Shaping a minibinder for a bacterial HU protein

Let us begin with a phenylalanine. It lies on a strand of our target, a bacterial HU family DNA-binding protein, and side chains from both main helices of a 75-residue minibinder gather around it. Every structure and binding effect we discuss is a computed prediction, and nothing has been measured.

The target sequence: MNKSELVEAMAAAADISKASAERALDGATSAISGALKAGDQVTIVGFGSFLVGERGARMGRNPRTGESIQIKASKSPKFRAGKALKDAVN

The starting binder: SEEDEEFREFLEAMAESIREEAEEIKRMARRSGKLKAGRKALATLKILNKLVAIAYAQHGGSEAEFLERFEIPDQ

In silico complex, binder last:
Amino acid sequence: MNKSELVEAMAAAADISKASAERALDGATSAISGALKAGDQVTIVGFGSFLVGERGARMGRNPRTGESIQIKASKSPKFRAGKALKDAVN
Amino acid sequence: SEEDEEFREFLEAMAESIREEAEEIKRMARRSGKLKAGRKALATLKILNKLVAIAYAQHGGSEAEFLERFEIPDQ
């Protein structure tokens, strides 16, 4: 399914124009992206959660010289399927 | 931009996590014998993968290349 097919499905389900459905979809993806960039969790009840973890700064080694170097903290994305989904298949 | 590229890399890692969760769902469905419920759960994950692909395109990536690269296989 591509973006256009998803937009058409949304438009039909909500009984709105394709243009309005596309604006809603773009808004939803932008809002989710914004939350994830801020380090917030995004939960969609019945589907699952987009999680953002932090990987702490740590010391590594320069493979050429063997000298210790600092590895910067990074974001660690994780998705978890919702309990309802997992219960249905358990 | 550098910020867009960094977020695209984050989204790629998220897609791998979704794919890993899809494999767990497949294993659970095979173990339980609830294959119809498993297919429904996979369809949900494929929709979520599509949302990530749209965000990827909003940050300068190719949606089509993303979907091909991070396709969630049936079964």

That phenylalanine is the target's F79. The binder's first helix runs along its strand, while the second reaches from the target's C-terminal helix to its N-terminal end. We compare each mutant with the incumbent, the best design so far, and a mutation carries forward only when its mutant takes over.

Mutant 1. We start in the binder's second helix with K50→R, where the lysine rests against target M1 and N2. Predicted binding is about the same, so the starting design stays. Arginine touches target N2 and K3, and one long, positive side chain seems to serve much like another.

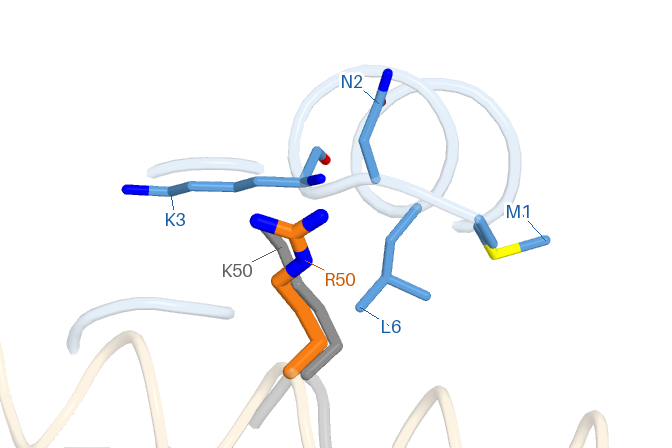
K50→R, with the old side chain in gray, the new one in orange, and target M1, N2, K3 and L6 in blue. The close-ups each come from a single predicted structure, whose polar contacts are dashed; the text goes by what most predictions agree on, which may be fewer bonds.

Mutant 2. K50→L replaces that same lysine beside target M1 and N2. This mutant is predicted to bind far better and becomes the incumbent. Leucine meets target N2, K3 and L6, while binder F7 gains target L36 and binder I25 gains target K86. The likely benefit is a hydrophobic contact with L6, perhaps helped by removing a positive charge near K3.

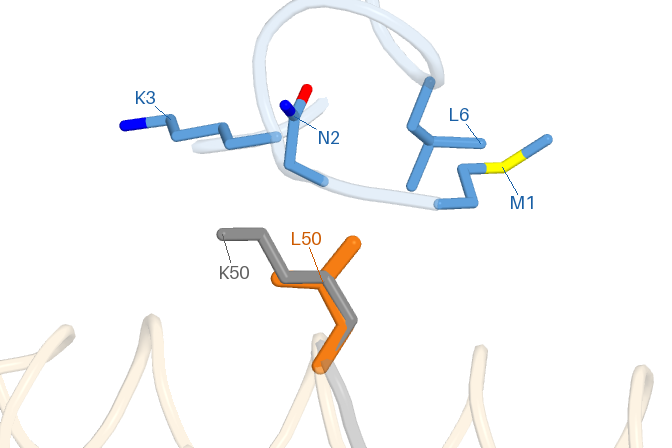
K50→L beside target M1, N2, K3 and L6.

Mutant 3. Farther along the second helix, Q58→K changes a glutamine that hydrogen-bonds to target T29 and the backbone of D26. The prediction hardly moves, and glutamine stays. Lysine forms a salt bridge with target D26, which plausibly makes up for the lost hydrogen bonds.

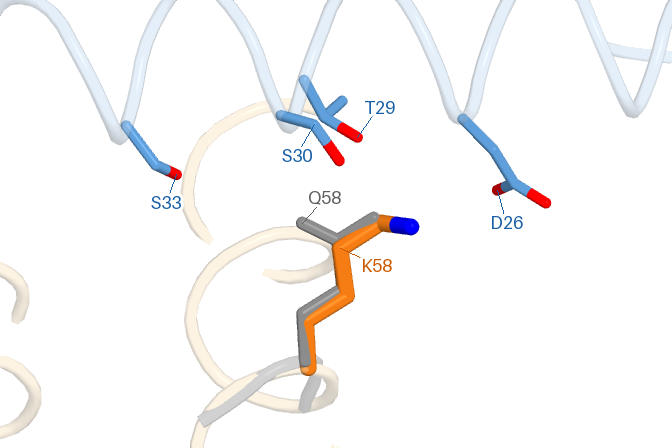
Q58→K with target D26, T29, S30 and S33.

Mutant 4. Now take Q58→I, starting from those same hydrogen bonds to target D26 and T29. The result is predicted to bind far worse. Isoleucine touches T29 but makes neither bond, and the contacts recently gained by binder F7 and I25 disappear. Taken with the lysine, this suggests that the position needs a polar tip.

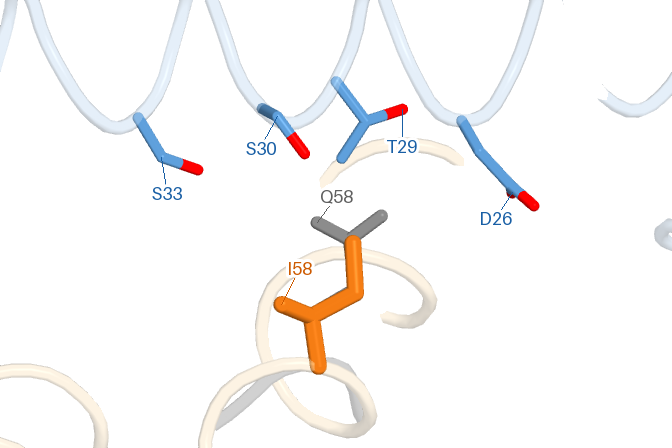
Q58→I with target D26, T29, S30 and S33.

Mutant 5. A41→L alters a second-helix alanine that just grazes target L85 and V89. We keep the alanine, because the mutant is predicted to bind far worse. Leucine presses against both residues, but binder E21 loses target F79 and R80, and binder F7 loses target L36. The extra bulk may wedge the surfaces apart.

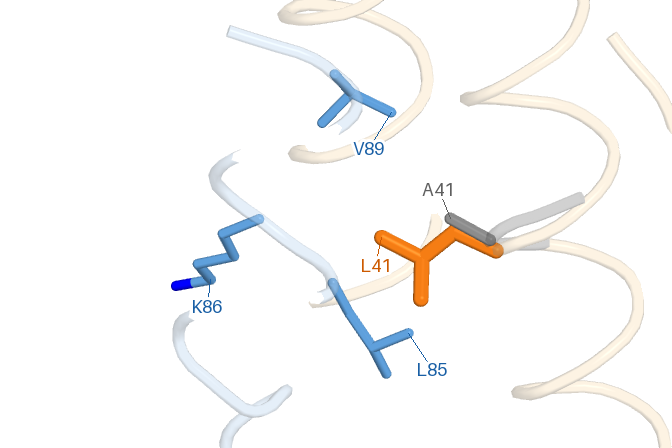
A41→L near target L85, K86 and V89.

Mutant 6. Over in the first helix, M14→W replaces a methionine lying among target F50, P77, K78 and F79. The tryptophan version is predicted to bind worse. It adds target L36 and V52 and hydrogen-bonds to the backbones of L51 and K78, yet it gives up F79, and binder F10 loses target L36. Perhaps the large ring disturbs a fit worth more than its new contacts.

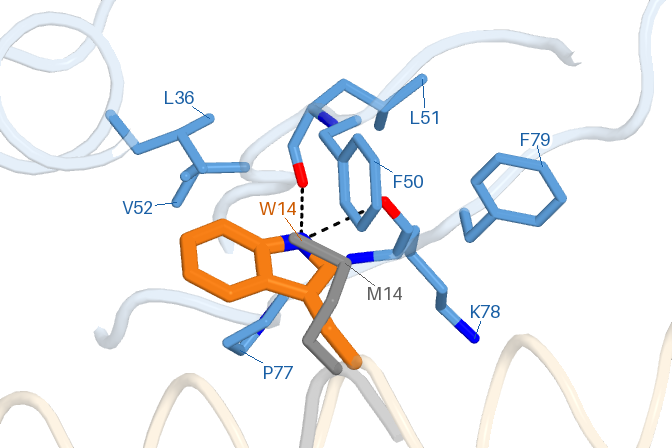
M14→W among target L36, F50, V52, P77, K78 and F79.

Mutant 7. One turn earlier, F10→Y adds a hydroxyl to a ring that touches target L36, V52, K75 and P77. With that addition, the design is predicted to bind worse. Tyrosine keeps all those partners except V52, and binder L48 slips off target F50. The polar group probably sits awkwardly on this largely nonpolar patch.

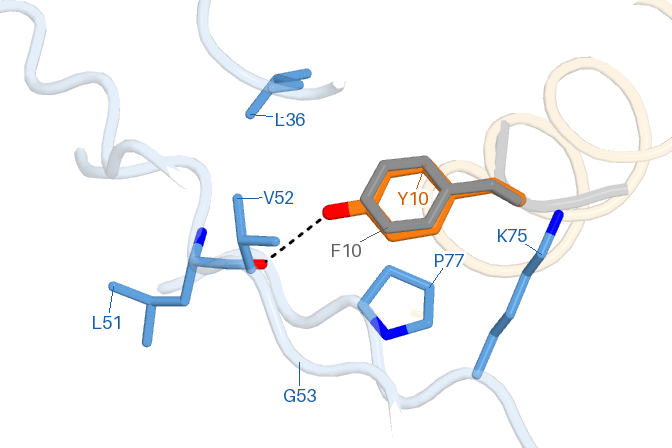
F10→Y against target L36, V52, K75 and P77.

Mutant 8. A13→S changes a first-helix alanine resting on target P77. Predicted binding is worse, and the incumbent holds. Serine still touches the proline, although binder F7 loses target L36 and binder I25 loses target K86. The local contacts do not explain the result, though serine's weaker preference for helices may contribute.

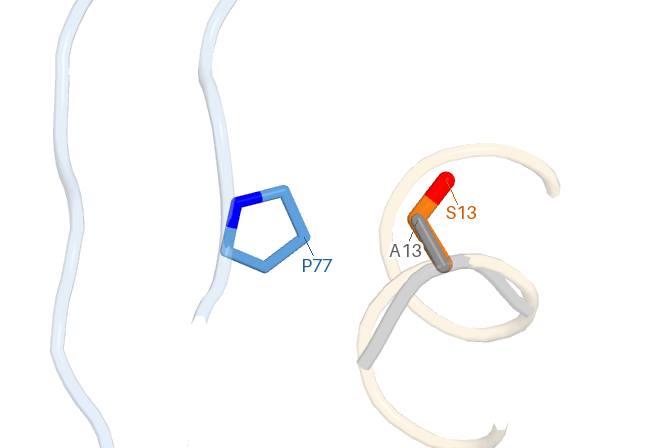
A13→S next to target P77.

Mutant 9. What about A13→E, at the same alanine on target P77? This one is predicted to bind better, so the new incumbent carries E13 along with L50. Glutamate preserves the proline contact and reaches target R55 to form a salt bridge. That pairing, unavailable to alanine or serine, is the likely source of the gain.

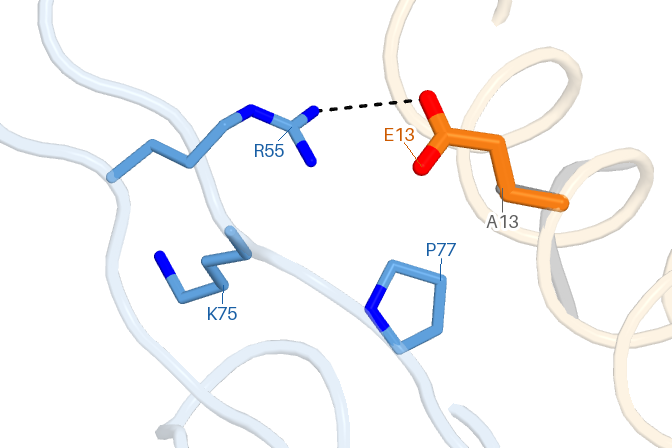
A13→E with target R55, K75 and P77.

Mutant 10. Near the start of the first helix, F7→M replaces a ring lying across target S33, L36 and K37. The mutant is predicted to bind far worse. Methionine retains only K37, and binder H59 loses its hold on that lysine, hydrogen bond included. The broad ring appears both to cover the target helix and to steady a neighboring contact.

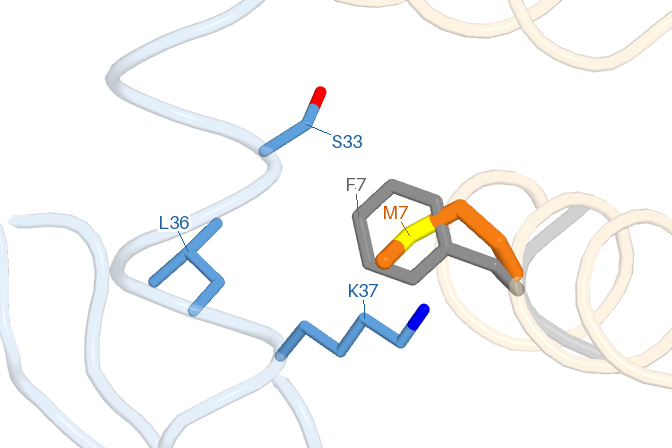
F7→M alongside target S33, L36 and K37.

Mutant 11. We return to A41→L, now with E13 in the binder and the alanine touching target L85. In this setting too, the leucine mutant is predicted to bind far worse. It contacts target L85 and V89, but binder T44 loses the former and binder I25 the latter. Crowding is again the natural reading.

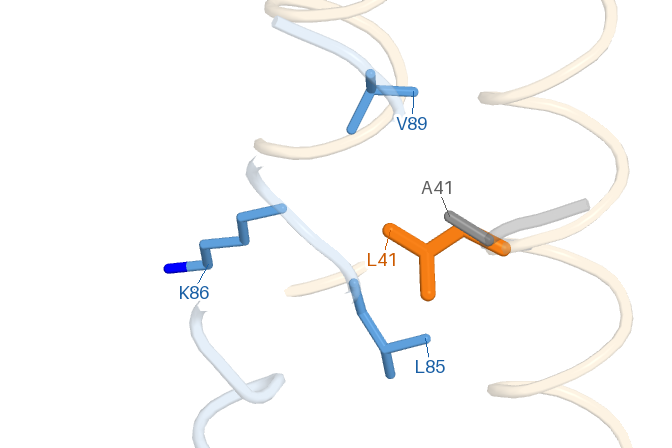
A41→L shown with target L85, K86 and V89.

Mutant 12. E21→S shortens a first-helix glutamate that touches target F79, R80 and A81, hydrogen-bonds to the A81 backbone and forms a salt bridge with K86. Predicted binding is essentially unchanged, and glutamate remains. Serine keeps only F79, while binder A37 loses target V89. Possibly the glutamate's polar bonds do little more than repay the cost of shedding water.

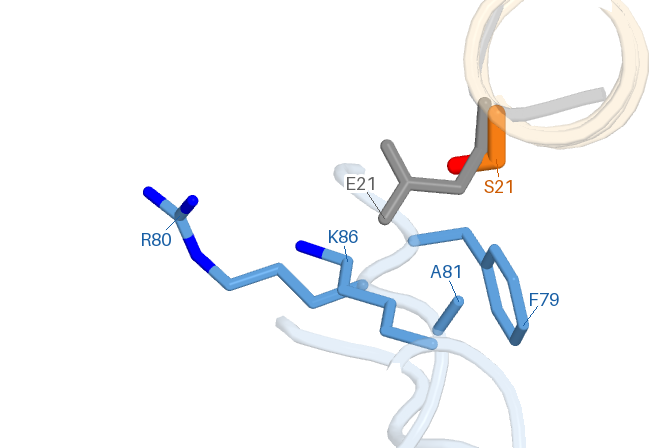
E21→S beside target F79, R80, A81 and K86.

Mutant 13. F10→R revisits the first-helix ring that sits against target L36, V52, K75 and P77. With arginine there, the design is predicted to bind far worse. A hydrogen bond to the backbone of target L36 takes the place of all the ring's contacts. As with tyrosine, the patch seems to resist polarity, and a full charge especially.

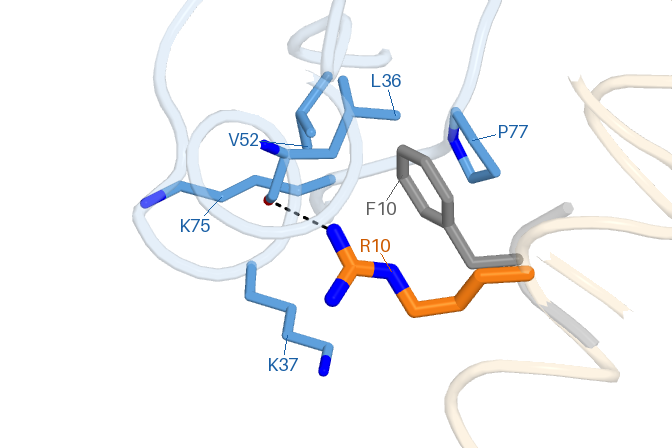
F10→R among target L36, K37, V52, K75 and P77.

Mutant 14. In the second helix, L50→N exchanges the leucine that now contacts target M1, N2, K3 and L6. Leucine stays, since the mutant is predicted to bind far worse. Asparagine manages only a hydrogen bond to the backbone of target M1. The two side chains are similar in size, which points to hydrophobic character as leucine's advantage.

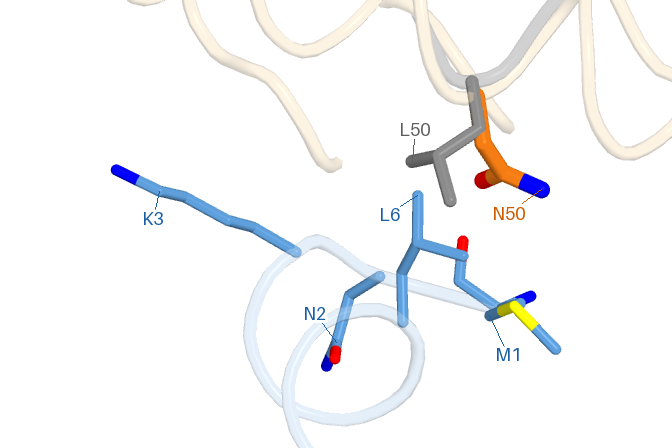
L50→N beside target M1, N2, K3 and L6.

Mutant 15. Nearby, L48→M changes a leucine facing the target's aromatic cluster of F47, F50 and F79. This mutant is predicted to bind better and takes over as incumbent. Methionine keeps those rings and adds target I44, probably because its longer, flexible chain reaches farther. Elsewhere, binder E21 draws closer to target K86, while binder I25 and M28 leave target V89.

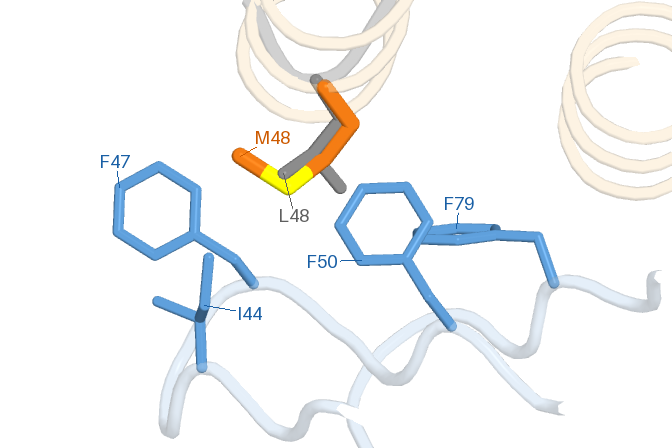
L48→M with target I44, F47, F50 and F79.

Mutant 16. One turn along, V52→W replaces the binder valine that touches target F50. Here the design is predicted to bind far worse. Tryptophan reaches target I32 and L36 as well as F50, but binder F7 loses target L36, and binder E21 and I25 lose close contact with target K86. The ring may make room for itself by shifting the binder.

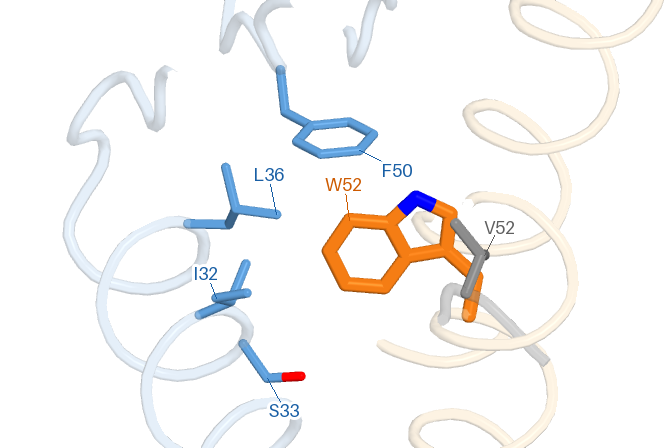
Binder V52→W near target I32, S33, L36 and F50.

Mutant 17. A41→I puts a branched side chain in place of the second-helix alanine on target L85. The mutant is predicted to bind far worse. Isoleucine adds target V89, as does binder M28, but binder E21 no longer nestles against target F79 and K86, nor binder K34 against target N90. Like leucine, it seems too large for this space.

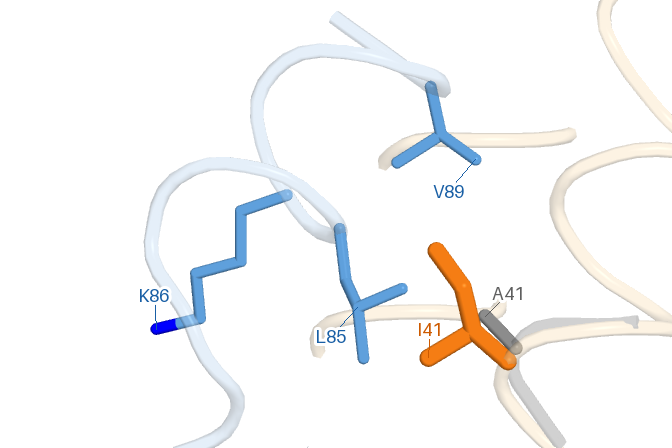
A41→I near target L85, K86 and V89.

Mutant 18. Late in the first helix, M28→L changes a methionine lying against target K86 and N90. There is no appreciable change in predicted binding, and the incumbent stands. Leucine moves onto target V89, which binder A29 gains and binder A37 loses, while binder E21 eases away from target K86. These exchanges appear to cancel.

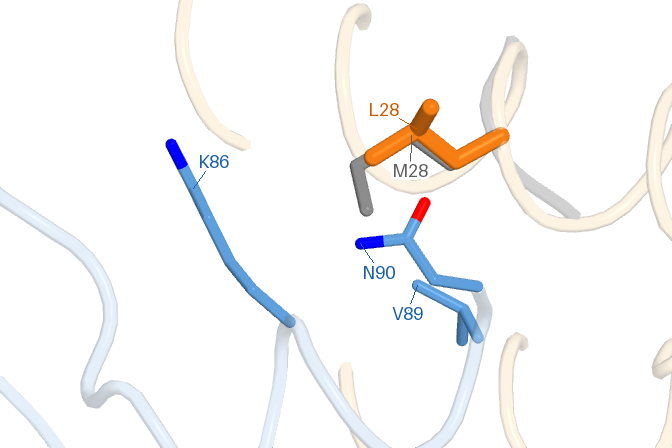
M28→L with target K86, V89 and N90.

The best design overall is therefore mutant 15, which carries A13→E, L48→M and K50→L. It is predicted to bind far better than the starting design, and its interface is modelled with confidence.

Its sequence: SEEDEEFREFLEEMAESIREEAEEIKRMARRSGKLKAGRKALATLKIMNLLVAIAYAQHGGSEAEFLERFEIPDQ

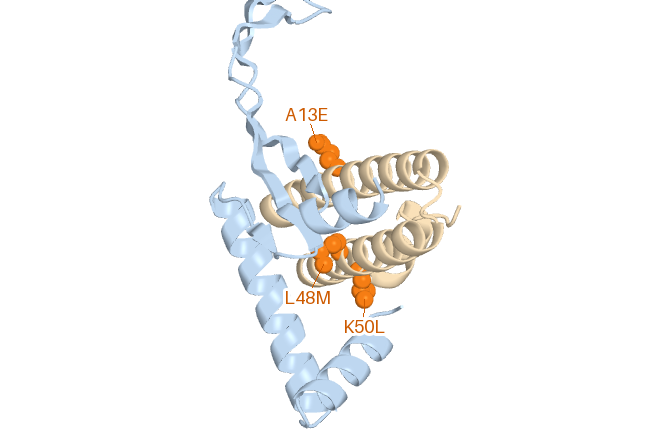
The whole final complex, with the target in pale blue, the binder in pale orange, and side chains that differ from the start as orange spheres.

So what does this target want from a binder? The predictions favor a hydrophobic core with closely matched shapes. Flexible methionines at binder positions 14 and 48 suit the surface around target F50 and F79. Phenylalanines at binder positions 7 and 10 cover the region around target L36, and leucine at binder position 50 reaches target L6.

Around that core, they favor polar side chains with a partner in reach: glutamate at binder position 13 for target R55, and glutamine or lysine at binder position 58, facing target D26. Binder positions 21 and 28 look more forgiving, although each has been tried with only one alternative.

The predictions argue against polar replacements at binder positions 10 and 50, against giving up the ring at 7, and against serine at 13 or isoleucine at 58. They also discourage extra bulk: position 41 does best as alanine, and tryptophan fares worse than methionine at 14 or valine at 52. Each of those bulkier side chains touches more of the target while contacts elsewhere fall away, so judge a mutation by what happens across the whole modelled interface.